Editing an antibody against a PDZ domain of MAGI2

Target, a PDZ domain of human membrane-associated guanylate kinase, WW and PDZ domain-containing protein 2 (MAGI2): STTLKKSNMGFGFTIIGGDEPDEFLQVKSVIPDGPAAQDGKMETGDVIVYINEVCVLGHTHADVVKLFQSVPIGQSVNLVLCRGY

Starting antibody Fv: VH: QVQLQESGAELMKPGASVKLSCKTSGYTFTSSNMEWLKQRPGHGLEWVGEIITRDGITKYNEKFKGRATFTADTSSNMAYMQLSSLTTEDSAIYYCARDGTKEPLGMDYWGQGTSVTVSS VL: DIVMTQSPSSLSVSAGEKVTLSCKSSQSLFSFLVEKNLLAWYQQKPGQAPKLLIYGASTRYSGVPDRFTGSGSGTDFTLTISSVQAEDLAVYYCQNPLYPPETFGAGTKLELK

Predicted structure:
């Protein structure tokens, strides 16, 4: 789990996946010098499982984008990530 | 083959409540969110809100919060919008629309619209 | 609320002309999360529901003719029709699909001379 604070340039990572109902959303990249990079816990390929108290498995790409974008700049989110071995 | 079929026109009195339905077919109901929109002549399109059909989470435009209620019945593939305390300004065509599953966002399938007329 | 401002409010053109419709948002619609501008364009013909034309500011929805081109970034967006056909006569709306409340422009009505 990690906590990221939203900056003027988002949370410092990009996502991929979730185009179909059974497709998980994963971290595509961690942007250098952004919140995720400074936090140091997030890696490419991580599956996003929770955004705050909301389980986002089974949610669409659109849902998850809306959740992240609705967070005001300066406010934090807690993420639960799942990583392969 | 994706279809959204809305309920028929409604004639209502001020102060009443109306419940509109949106029957879906041709796709997995829980795989997309359902959006509700209002269109008055000369006022364009206005977002009423959305329901995440998988788990019933709703978001409402503040303009309608407290008066609009969305529900979904996954056993019948039906979405519903109830609007209470009607006024003549609620006279409009109301659409249900499916939020597209692909990023980025858009409403790729729409119902045919339900006309609601509120008159004294 | 994000205000979507479309111009012009109406436009009369001859068949075959190139037209450009403007949409401006009061805040940037660029998403660092997906590295795209999240703006949609819709076409609405009389008596019909709107039909999705463009999403992600520039991606044509399936079945949309390639004469329709979306472009722009940040707060300034355009829809270009390279050679207007009779069936393109409609009202065109841009949309913020991103920040609640999701908002639409007032529309641009395209008419044939």
């Amino acid at each position: 789990s990690t906590t990221l604070k939203k900056s003027n340039m988002g949370f410092g990572f990009t996502i991929i996946g979730g185009d179909e109902p059974d497709e998980f959303l994963q971290v595509k990249s961690v942007i250098p010098d952004g919140p995720a990079a400074q936090d140091g816990k997030m890696e490419t390929g991580d599956v996003i499982v929770y955004i705050n108290e909301v389980c986002v498995l089974g949610h669409t790409h659109a849902d998850v984008v809306k959740l992240f974008q609705s967070v005001p700049i300066g406010q934090s989110v807690n993420l639960v990530l799942c990583r392969g071995y | 083959q994706v279809q959204l079929q809305e309920s028929g026109a409604e004639l209502m009195k001020p102060g009443a409540s109306v419940k509109l339905s949106c029957k879906t077919s041709g796709y997995t109901f829980t795989s997309s969110n359902m959006e509700w929109l209002k269109q008055r002549p000369g006022h364009g399109l206005e977002w009423v809100g959305e329901i995440i059909t998988r788990d019933g989470i709703t978001k409402y435009n503040e303009k309608f919060k407290g008066r609009a209620t969305f529900t979904a019945d996954t056993s019948s593939n039906m979405a519903y919008m109830q609007l209470s305390s009607l006024t003549t300004e609620d006279s409009a065509i109301y659409y249900c629309a499916r939020d597209g599953t692909k990023e980025p966002l858009g409403m790729d399938y729409w119902g045919q619209g339900t006309s609601v007329t509120v008159s004294s | 609320d994000i205000v979507m401002t479309q111009s012009p409010s109406s436009l009369s053109v001859s068949a075959g002309e190139k037209v450009t419709l403007s949409c401006k948002s009061s805040q940037s619609l660029f998403s660092f999360l997906v590295e795209k501008n999240l703006l949609a364009w819709y076409q609405q013909k009389p008596g019909q529901a709107p039909k999705l034309l463009i999403y992600g500011a520039s991606t044509r929805y399936s079945g949309v003719p390639d004469r329709f081109t979306g472009s722009g970034s940040g707060t300034d967006f355009t829809l270009t029709i390279s050679s207007v056909q009779a069936e393109d006569l409609a009202v065109y709306y841009c949309q913020n699909p991103l920040y609640p409340p999701e908002t639409f422009g007032a529309g641009t009505k395209l008419e044939l001379k």

The site comprised the target helix around H61 to S70, the strand from F13 to I15, and nearby loops. Heavy-chain CDR loops lay along the helix, where acidic side chains surrounded target K66, while light-chain CDR-L1 reached between helix and strand. Residues are numbered sequentially along each chain, not by an antibody scheme. All structures and binding effects described here were inferred by computation, not observed.

Round 1 made the edits heavy-chain D99Y and light-chain F30Y. D99, in CDR-H3, had formed a salt bridge with target K66, while F30 only grazed target Q69. The modelled interaction got stronger, and the variant became the working design. Y99 lay against target A62 and K66, and Y30 made no lasting contact. A lysine has a long nonpolar stem beneath its charge, and covering it with a ring may have been worth more than another salt bridge, although the edits were not tested apart.

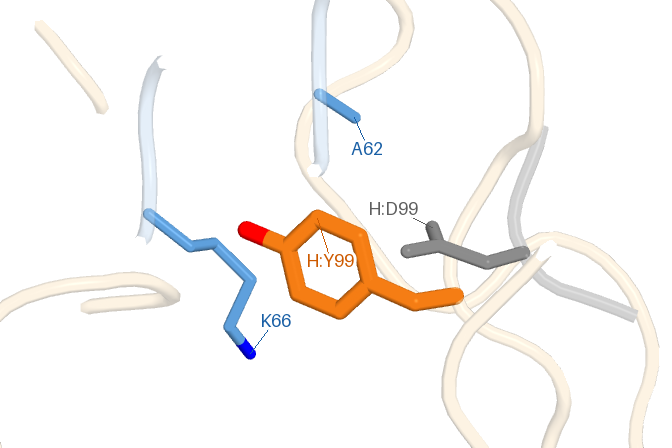
Heavy-chain D99Y beside target A62 and K66, with the old side chain gray, the new one orange and target residues blue. Here and below, any dashes link polar atoms that lie close in one sampled model; only those that persist from model to model count as bonds in the text.

Round 2 combined heavy-chain T101K with light-chain P100S. The threonine had rested on target T60 and the proline on target S70. The modelled interaction stayed about the same, so neither edit was kept. K101 retained T60 and added a salt bridge to target E20 and a backbone hydrogen bond to A62, while S100 lost touch with the target. Gains and losses may have cancelled, and exposed salt bridges often contribute little because water competes for both charges.

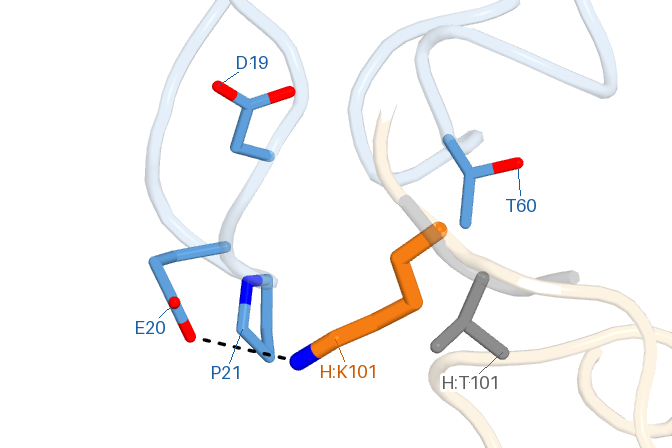
Heavy-chain T101K with target D19, E20, P21 and T60.

Round 3 tried heavy-chain E50L and Y99R with light-chain L38F. E50 had paired with target K66, Y99 had covered A62 and K66, and L38 had brushed V65 and Q69. The modelled interaction became much weaker, and no reliable binding arrangement emerged. Removing an acid and adding a positive charge beside K66 could have been unfavorable, but there were no contacts to confirm this.

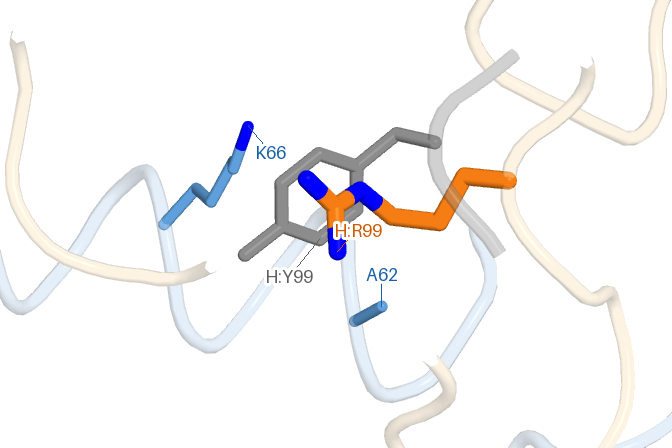
Heavy-chain Y99R with target A62 and K66.

In round 4 the edits were heavy-chain S32D and G100V and light-chain F32W. S32 had no persistent contact, G100 just reached target A62, and F32 leaned on target M9. The result was a far weaker modelled interaction, with the antibody's position uncertain. Valine restricts a backbone that glycine leaves flexible, and tryptophan needs more room than phenylalanine, but the cause remained unresolved.

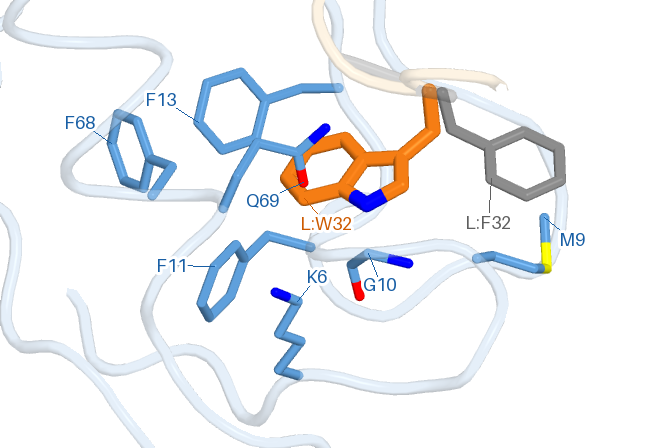
Light-chain F32W with target K6, M9, G10, F11, F13, F68 and Q69.

Round 5 introduced heavy-chain N33I and E50Y and light-chain P97L. N33 had lightly touched target D63 and K66, E50 had formed a salt bridge with K66, and P97 had skimmed the same lysine. The modelled interaction got much stronger, and all three edits entered the working design. I33 now sat against target A62 and K66, and Y50 against K66, while L97 remained peripheral. Heavy-chain I52 gained contact with target D63 and L67, and heavy-chain I57 with V54, although light-chain S31 and Y99 loosened their hold on Q69. The likely benefit was a broader nonpolar surface over the helix, with heavy-chain E35 and light-chain E102 still balancing the lysine's charge.

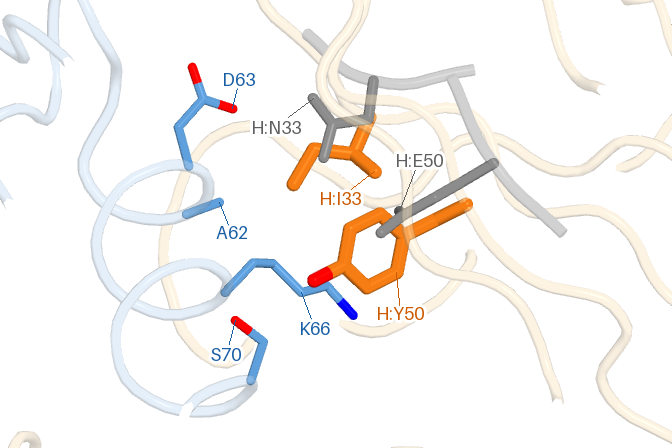
Heavy-chain N33I and E50Y with target A62, D63, K66 and S70.

Round 6 tested heavy-chain I52A with light-chain L33S and Y99F. I52 had covered target D63 and L67, and light-chain Y99 had only glanced off K6, Q69 and I73. L33 had nestled among target F13, I15, V65 and F68, its backbone hydrogen-bonded to that of I15. The modelled interaction weakened sharply, leaving no dependable structure to inspect. Shrinking two well-seated hydrophobic side chains probably removed important packing.

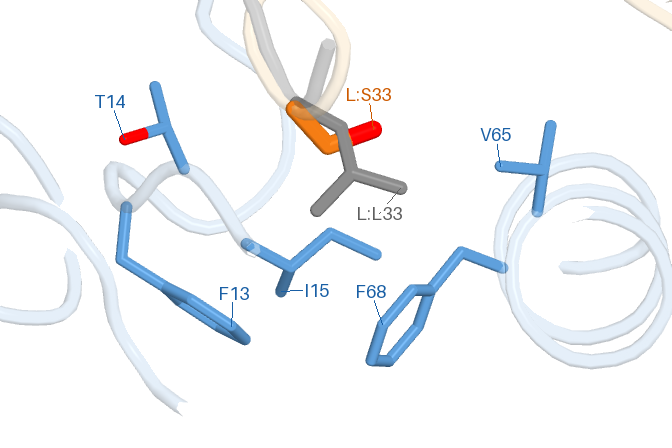
Light-chain L33S with target F13, T14, I15, V65 and F68.

Round 7 paired heavy-chain S31N with light-chain V34L. Both old residues made only faint contact, S31 with target T60 and V34 with H61 and V65. There was no appreciable change in the modelled interaction, and the working design stood. L34 fitted more closely against V65, while N31 brushed P21 and T60. These positions apparently tolerated modest enlargement without rewarding it.

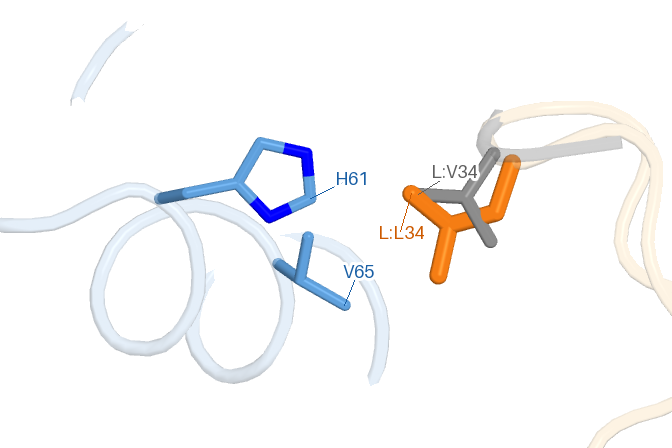
Light-chain V34L with target H61 and V65.

Round 8 combined heavy-chain S31N and R54D with light-chain E35Y. S31 had grazed target T60, and R54 had lain along G58 and H59, hydrogen-bonding to the G58 backbone. Light-chain E35 had touched target T14 and formed a salt bridge with K28. The modelled interaction was much weaker, and the antibody could not be placed with confidence. Since S31N had just been tolerated, suspicion fell on the others: aspartate cannot donate arginine's hydrogen bond, and tyrosine cannot replace a salt bridge.

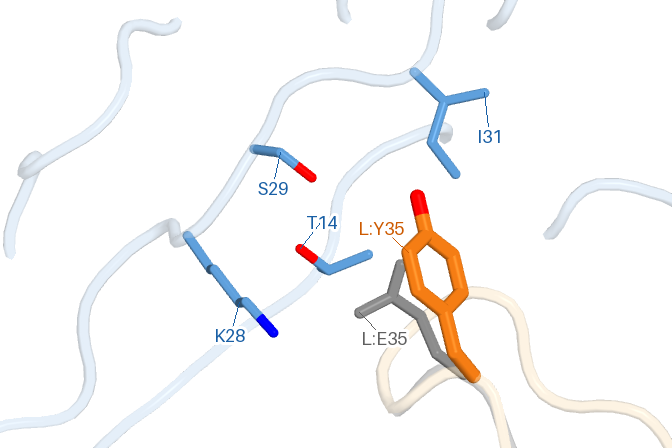
Light-chain E35Y, laid onto the earlier design's pose, with target T14, K28, S29 and I31.

Round 9 made heavy-chain I52H and D55Q in CDR-H2. I52 had contacted target D63 and L67, and D55 had hydrogen-bonded to H59. The modelled interaction got far weaker. Q55 kept that bond, but H52 lost L67, and the antibody shifted so that heavy-chain K59 and light-chain P100 left target S70. A flat, polar histidine was plausibly a poor substitute for isoleucine against a leucine, though the longer glutamine may also have contributed.

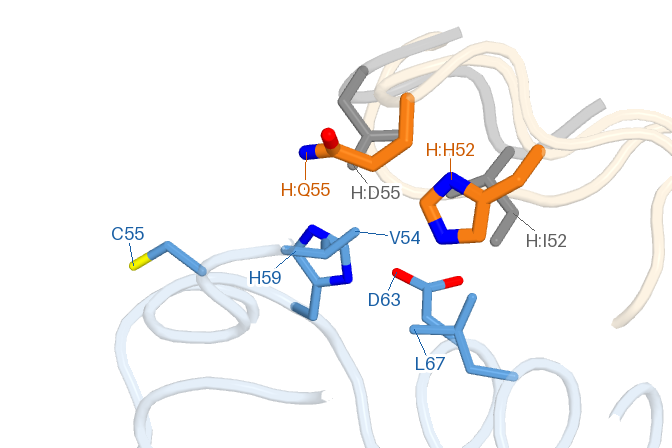
Heavy-chain I52H and D55Q with target V54, C55, H59, D63 and L67.

Round 10 tried heavy-chain R54Q and light-chain L97F. R54 had engaged target G58 and H59, while L97 had skirted K66 and Q69. The modelled interaction was essentially unchanged, and the edits were set aside. Q54 preserved the hydrogen bond to the G58 backbone and the contact with H59, and F97 stayed peripheral. In this setting, a hydrogen-bond donor at heavy-chain position 54 seemed sufficient without a positive charge.

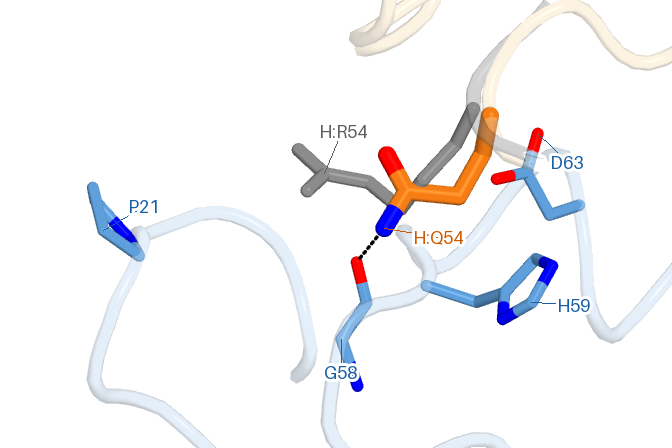
Heavy-chain R54Q with target P21, G58, H59 and D63.

The edits of round 11 were heavy-chain E35P and G100F. E35 had formed a salt bridge with target K66, and G100 had lain at the edge of A62. The modelled interaction got weaker. P35 made no sustained contact, and F100 still only brushed A62. Heavy-chain Y50 and P104 gained contacts with the helix, but heavy-chain I52 lost target D63 and heavy-chain Y99 lost A62. The missing charge partner could explain the decline, as could backbone strain from adding proline and removing glycine.

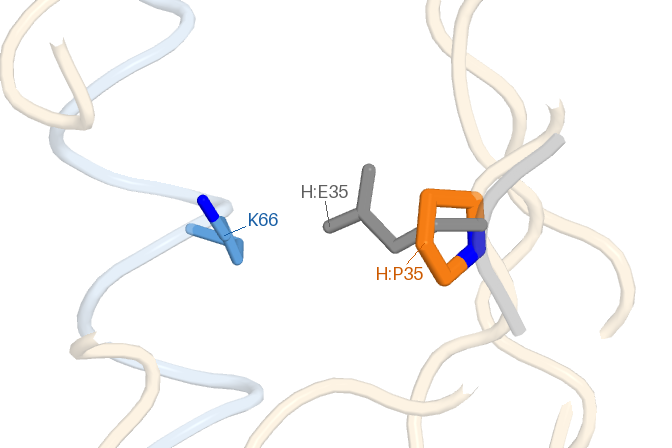
Heavy-chain E35P with target K66.

Round 12 brought together heavy-chain E35I and light-chain L33S. The glutamate had paired with target K66, and the leucine had filled the hydrophobic pocket between strand and helix. A much weaker modelled interaction followed. The antibody adopted a different pose, with I35 out of contact and S33 hydrogen-bonding to the backbone of target F11, G12 and F13. These polar bonds apparently could not make up for the lost pocket packing and salt bridge.

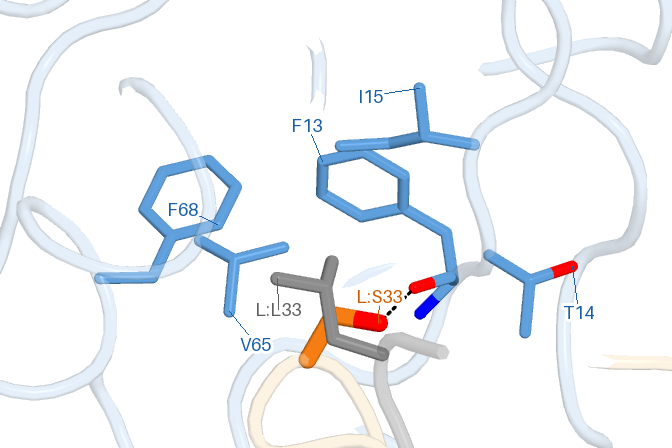
Light-chain L33S with target F13, T14, I15, V65 and F68.

Round 13 tested heavy-chain D55S and light-chain L98Q. D55 had hydrogen-bonded to target H59, while L98 had made slight contact with Q69. The modelled interaction got stronger, and both edits joined the working design. S55 kept the bond to H59, and Q98 formed a new one with Q69. Heavy-chain Y50 and T101 gained hydrogen bonds to the backbone of target K66 and A62 respectively, and heavy-chain K102 formed a salt bridge with D19, while light-chain P100 left S70. Neutral polar side chains probably suited these polar edges of the site, though neither edit could be credited alone.

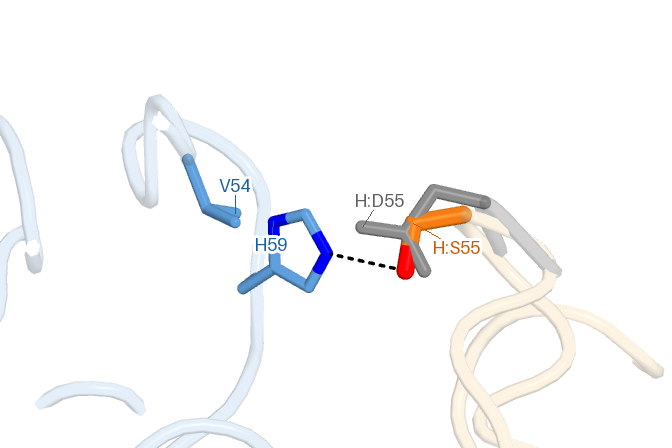
Heavy-chain D55S with target V54 and H59.

Round 14 restored two starting residues through heavy-chain Y50E and Y99D. Both tyrosines had lain against target K66, with Y50 also bonding to its backbone and Y99 covering A62. The modelled interaction weakened. Both acids formed salt bridges with K66, but heavy-chain S55 lost its bond to target H59, and heavy-chain T101 lost T60 and A62. This supported the inference that the tyrosines together seated the antibody better than extra negative charge did.

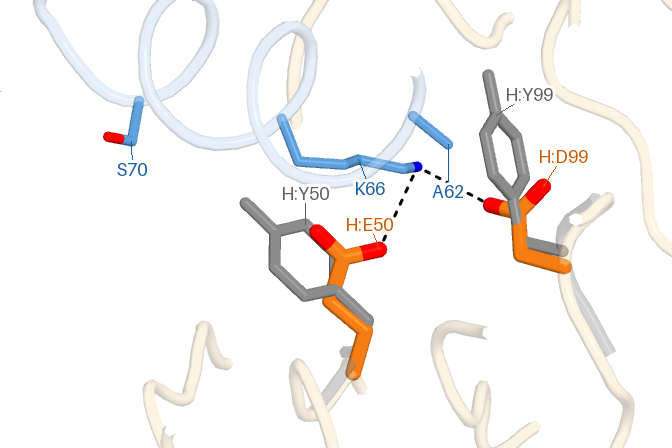
Heavy-chain Y50E and Y99D with target A62, K66 and S70.

Round 15 made light-chain L33F and P100N. L33 had occupied the pocket and paired with the backbone of target I15, while P100 now rested on Q69. The modelled interaction became far weaker. F33 touched target F11, F13 and F68 but lost I15, V65 and the backbone bond. N100 only grazed S70, and heavy-chain K102 lost its salt bridge to target D19. The pocket seemed to select for shape as well as hydrophobicity, although replacing the proline may have added to the cost.

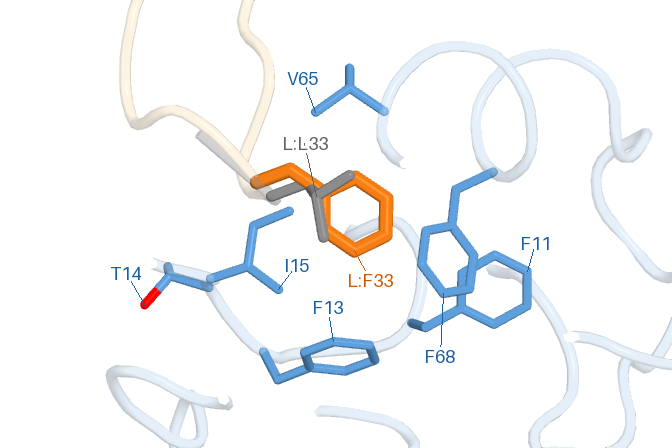
Light-chain L33F with target F11, F13, T14, I15, V65 and F68.

Round 16 combined heavy-chain T101N and K102R with light-chain L33W. T101 had engaged target T60 and A62, K102 had contacted D19 and H61, and L33 had sat in the pocket. The modelled interaction got weaker. N101 and R102 kept those partners, and N101 added a bond to the G18 backbone. W33, however, lay against target K6, G10, F11, F68 and Q69, without the bond to I15. This displacement was the likeliest cause, but the loss was milder than in the phenylalanine variant, so bulk alone did not explain it.

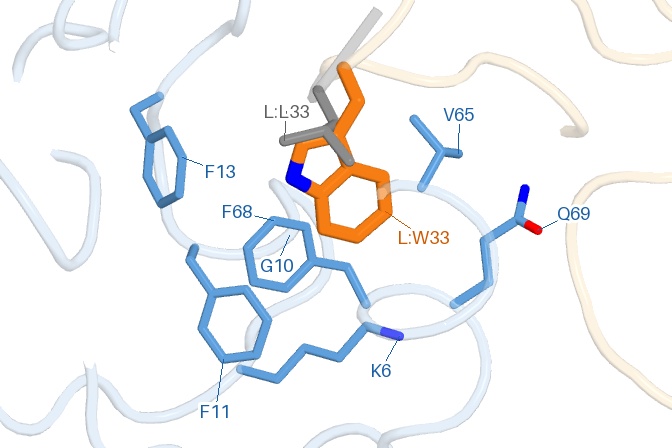
Light-chain L33W with target K6, G10, F11, F13, V65, F68 and Q69.

Round 17 paired heavy-chain R54Q and Y99D. R54 had held target G58 and H59, and Y99 had covered A62 and K66. The modelled interaction was far weaker. The antibody took up another pose, in which D99 formed a salt bridge with target K28 and Q54 brushed T44 and R83. Because R54Q had been tolerated earlier, losing the tyrosine was the stronger suspect, though the combination may have mattered.

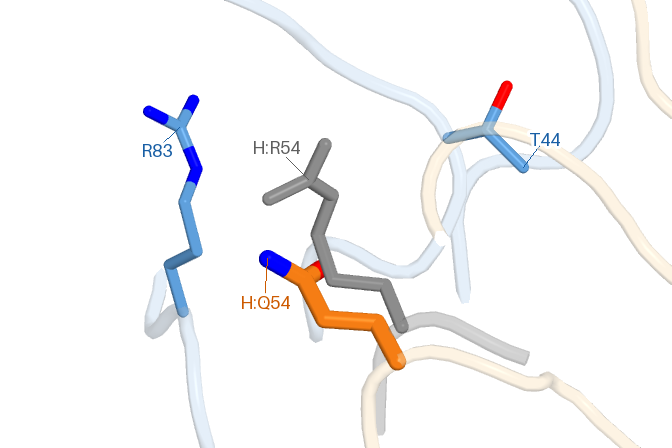
Heavy-chain R54Q, with the old binder laid onto the new pose, beside target T44 and R83.

Round 18 tried heavy-chain K59R and light-chain L33R. K59 had leaned on target S70, and L33 had fitted among F13, I15, V65 and F68. The modelled interaction got much weaker. R59 added a hydrogen bond to the S70 backbone, but R33 kept only I15 and F68 and lost the backbone pairing. Heavy-chain Y50 also lost its bond to target K66. Placing a charged side chain in a nonpolar pocket was probably the main penalty.

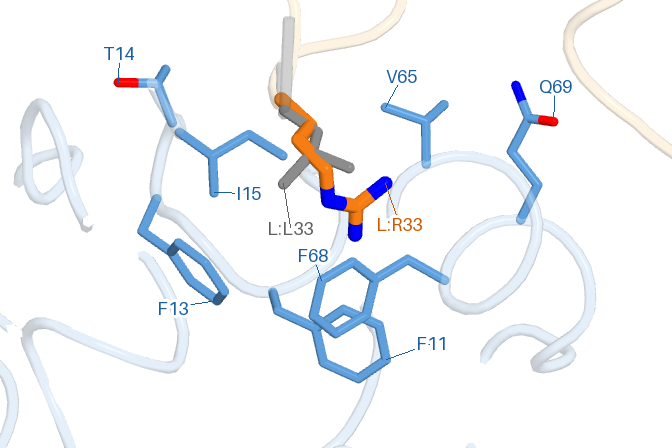
Light-chain L33R with target F11, F13, T14, I15, V65, F68 and Q69.

The best design overall was the working design from round 13, carrying heavy-chain N33I, E50Y, D55S and D99Y and light-chain F30Y, P97L and L98Q. Its interface was confidently predicted, and its modelled interaction was much stronger than that of the starting antibody.

Final design: VH: QVQLQESGAELMKPGASVKLSCKTSGYTFTSSIMEWLKQRPGHGLEWVGYIITRSGITKYNEKFKGRATFTADTSSNMAYMQLSSLTTEDSAIYYCARYGTKEPLGMDYWGQGTSVTVSS VL: DIVMTQSPSSLSVSAGEKVTLSCKSSQSLYSFLVEKNLLAWYQQKPGQAPKLLIYGASTRYSGVPDRFTGSGSGTDFTLTISSVQAEDLAVYYCQNLQYPPETFGAGTKLELK

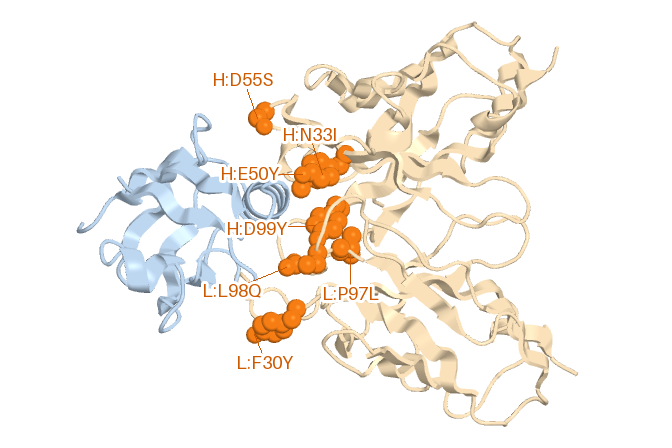
The whole final complex, with the target pale blue, the binder pale orange and side chains that differ from the start shown as orange spheres.

The predictions favored a binder that both filled the target's hydrophobic pocket and covered its helix. Among target F13, I15, V65 and F68, they favored leucine at light-chain position 33, with its backbone paired to I15. Over target A62, K66 and L67, they favored isoleucines at heavy-chain 33 and 52 and tyrosines at heavy-chain 50 and 99, with heavy-chain E35 and light-chain E102 retained to meet the lysine's charge. At the edges, they favored hydrogen-bonding side chains at heavy-chain 54 and 55 for target G58 and H59, glutamine at light-chain 98 for target Q69, and retention of light-chain E35 opposite target K28.

The changes to avoid were small polar, aromatic or charged replacements for the pocket leucine, a smaller or polar residue at heavy-chain 52, loss of heavy-chain E35, and exchanging the tyrosines beside target K66 for more charges. Because edits always came in groups, these predicted preferences were best supported where they recurred across rounds.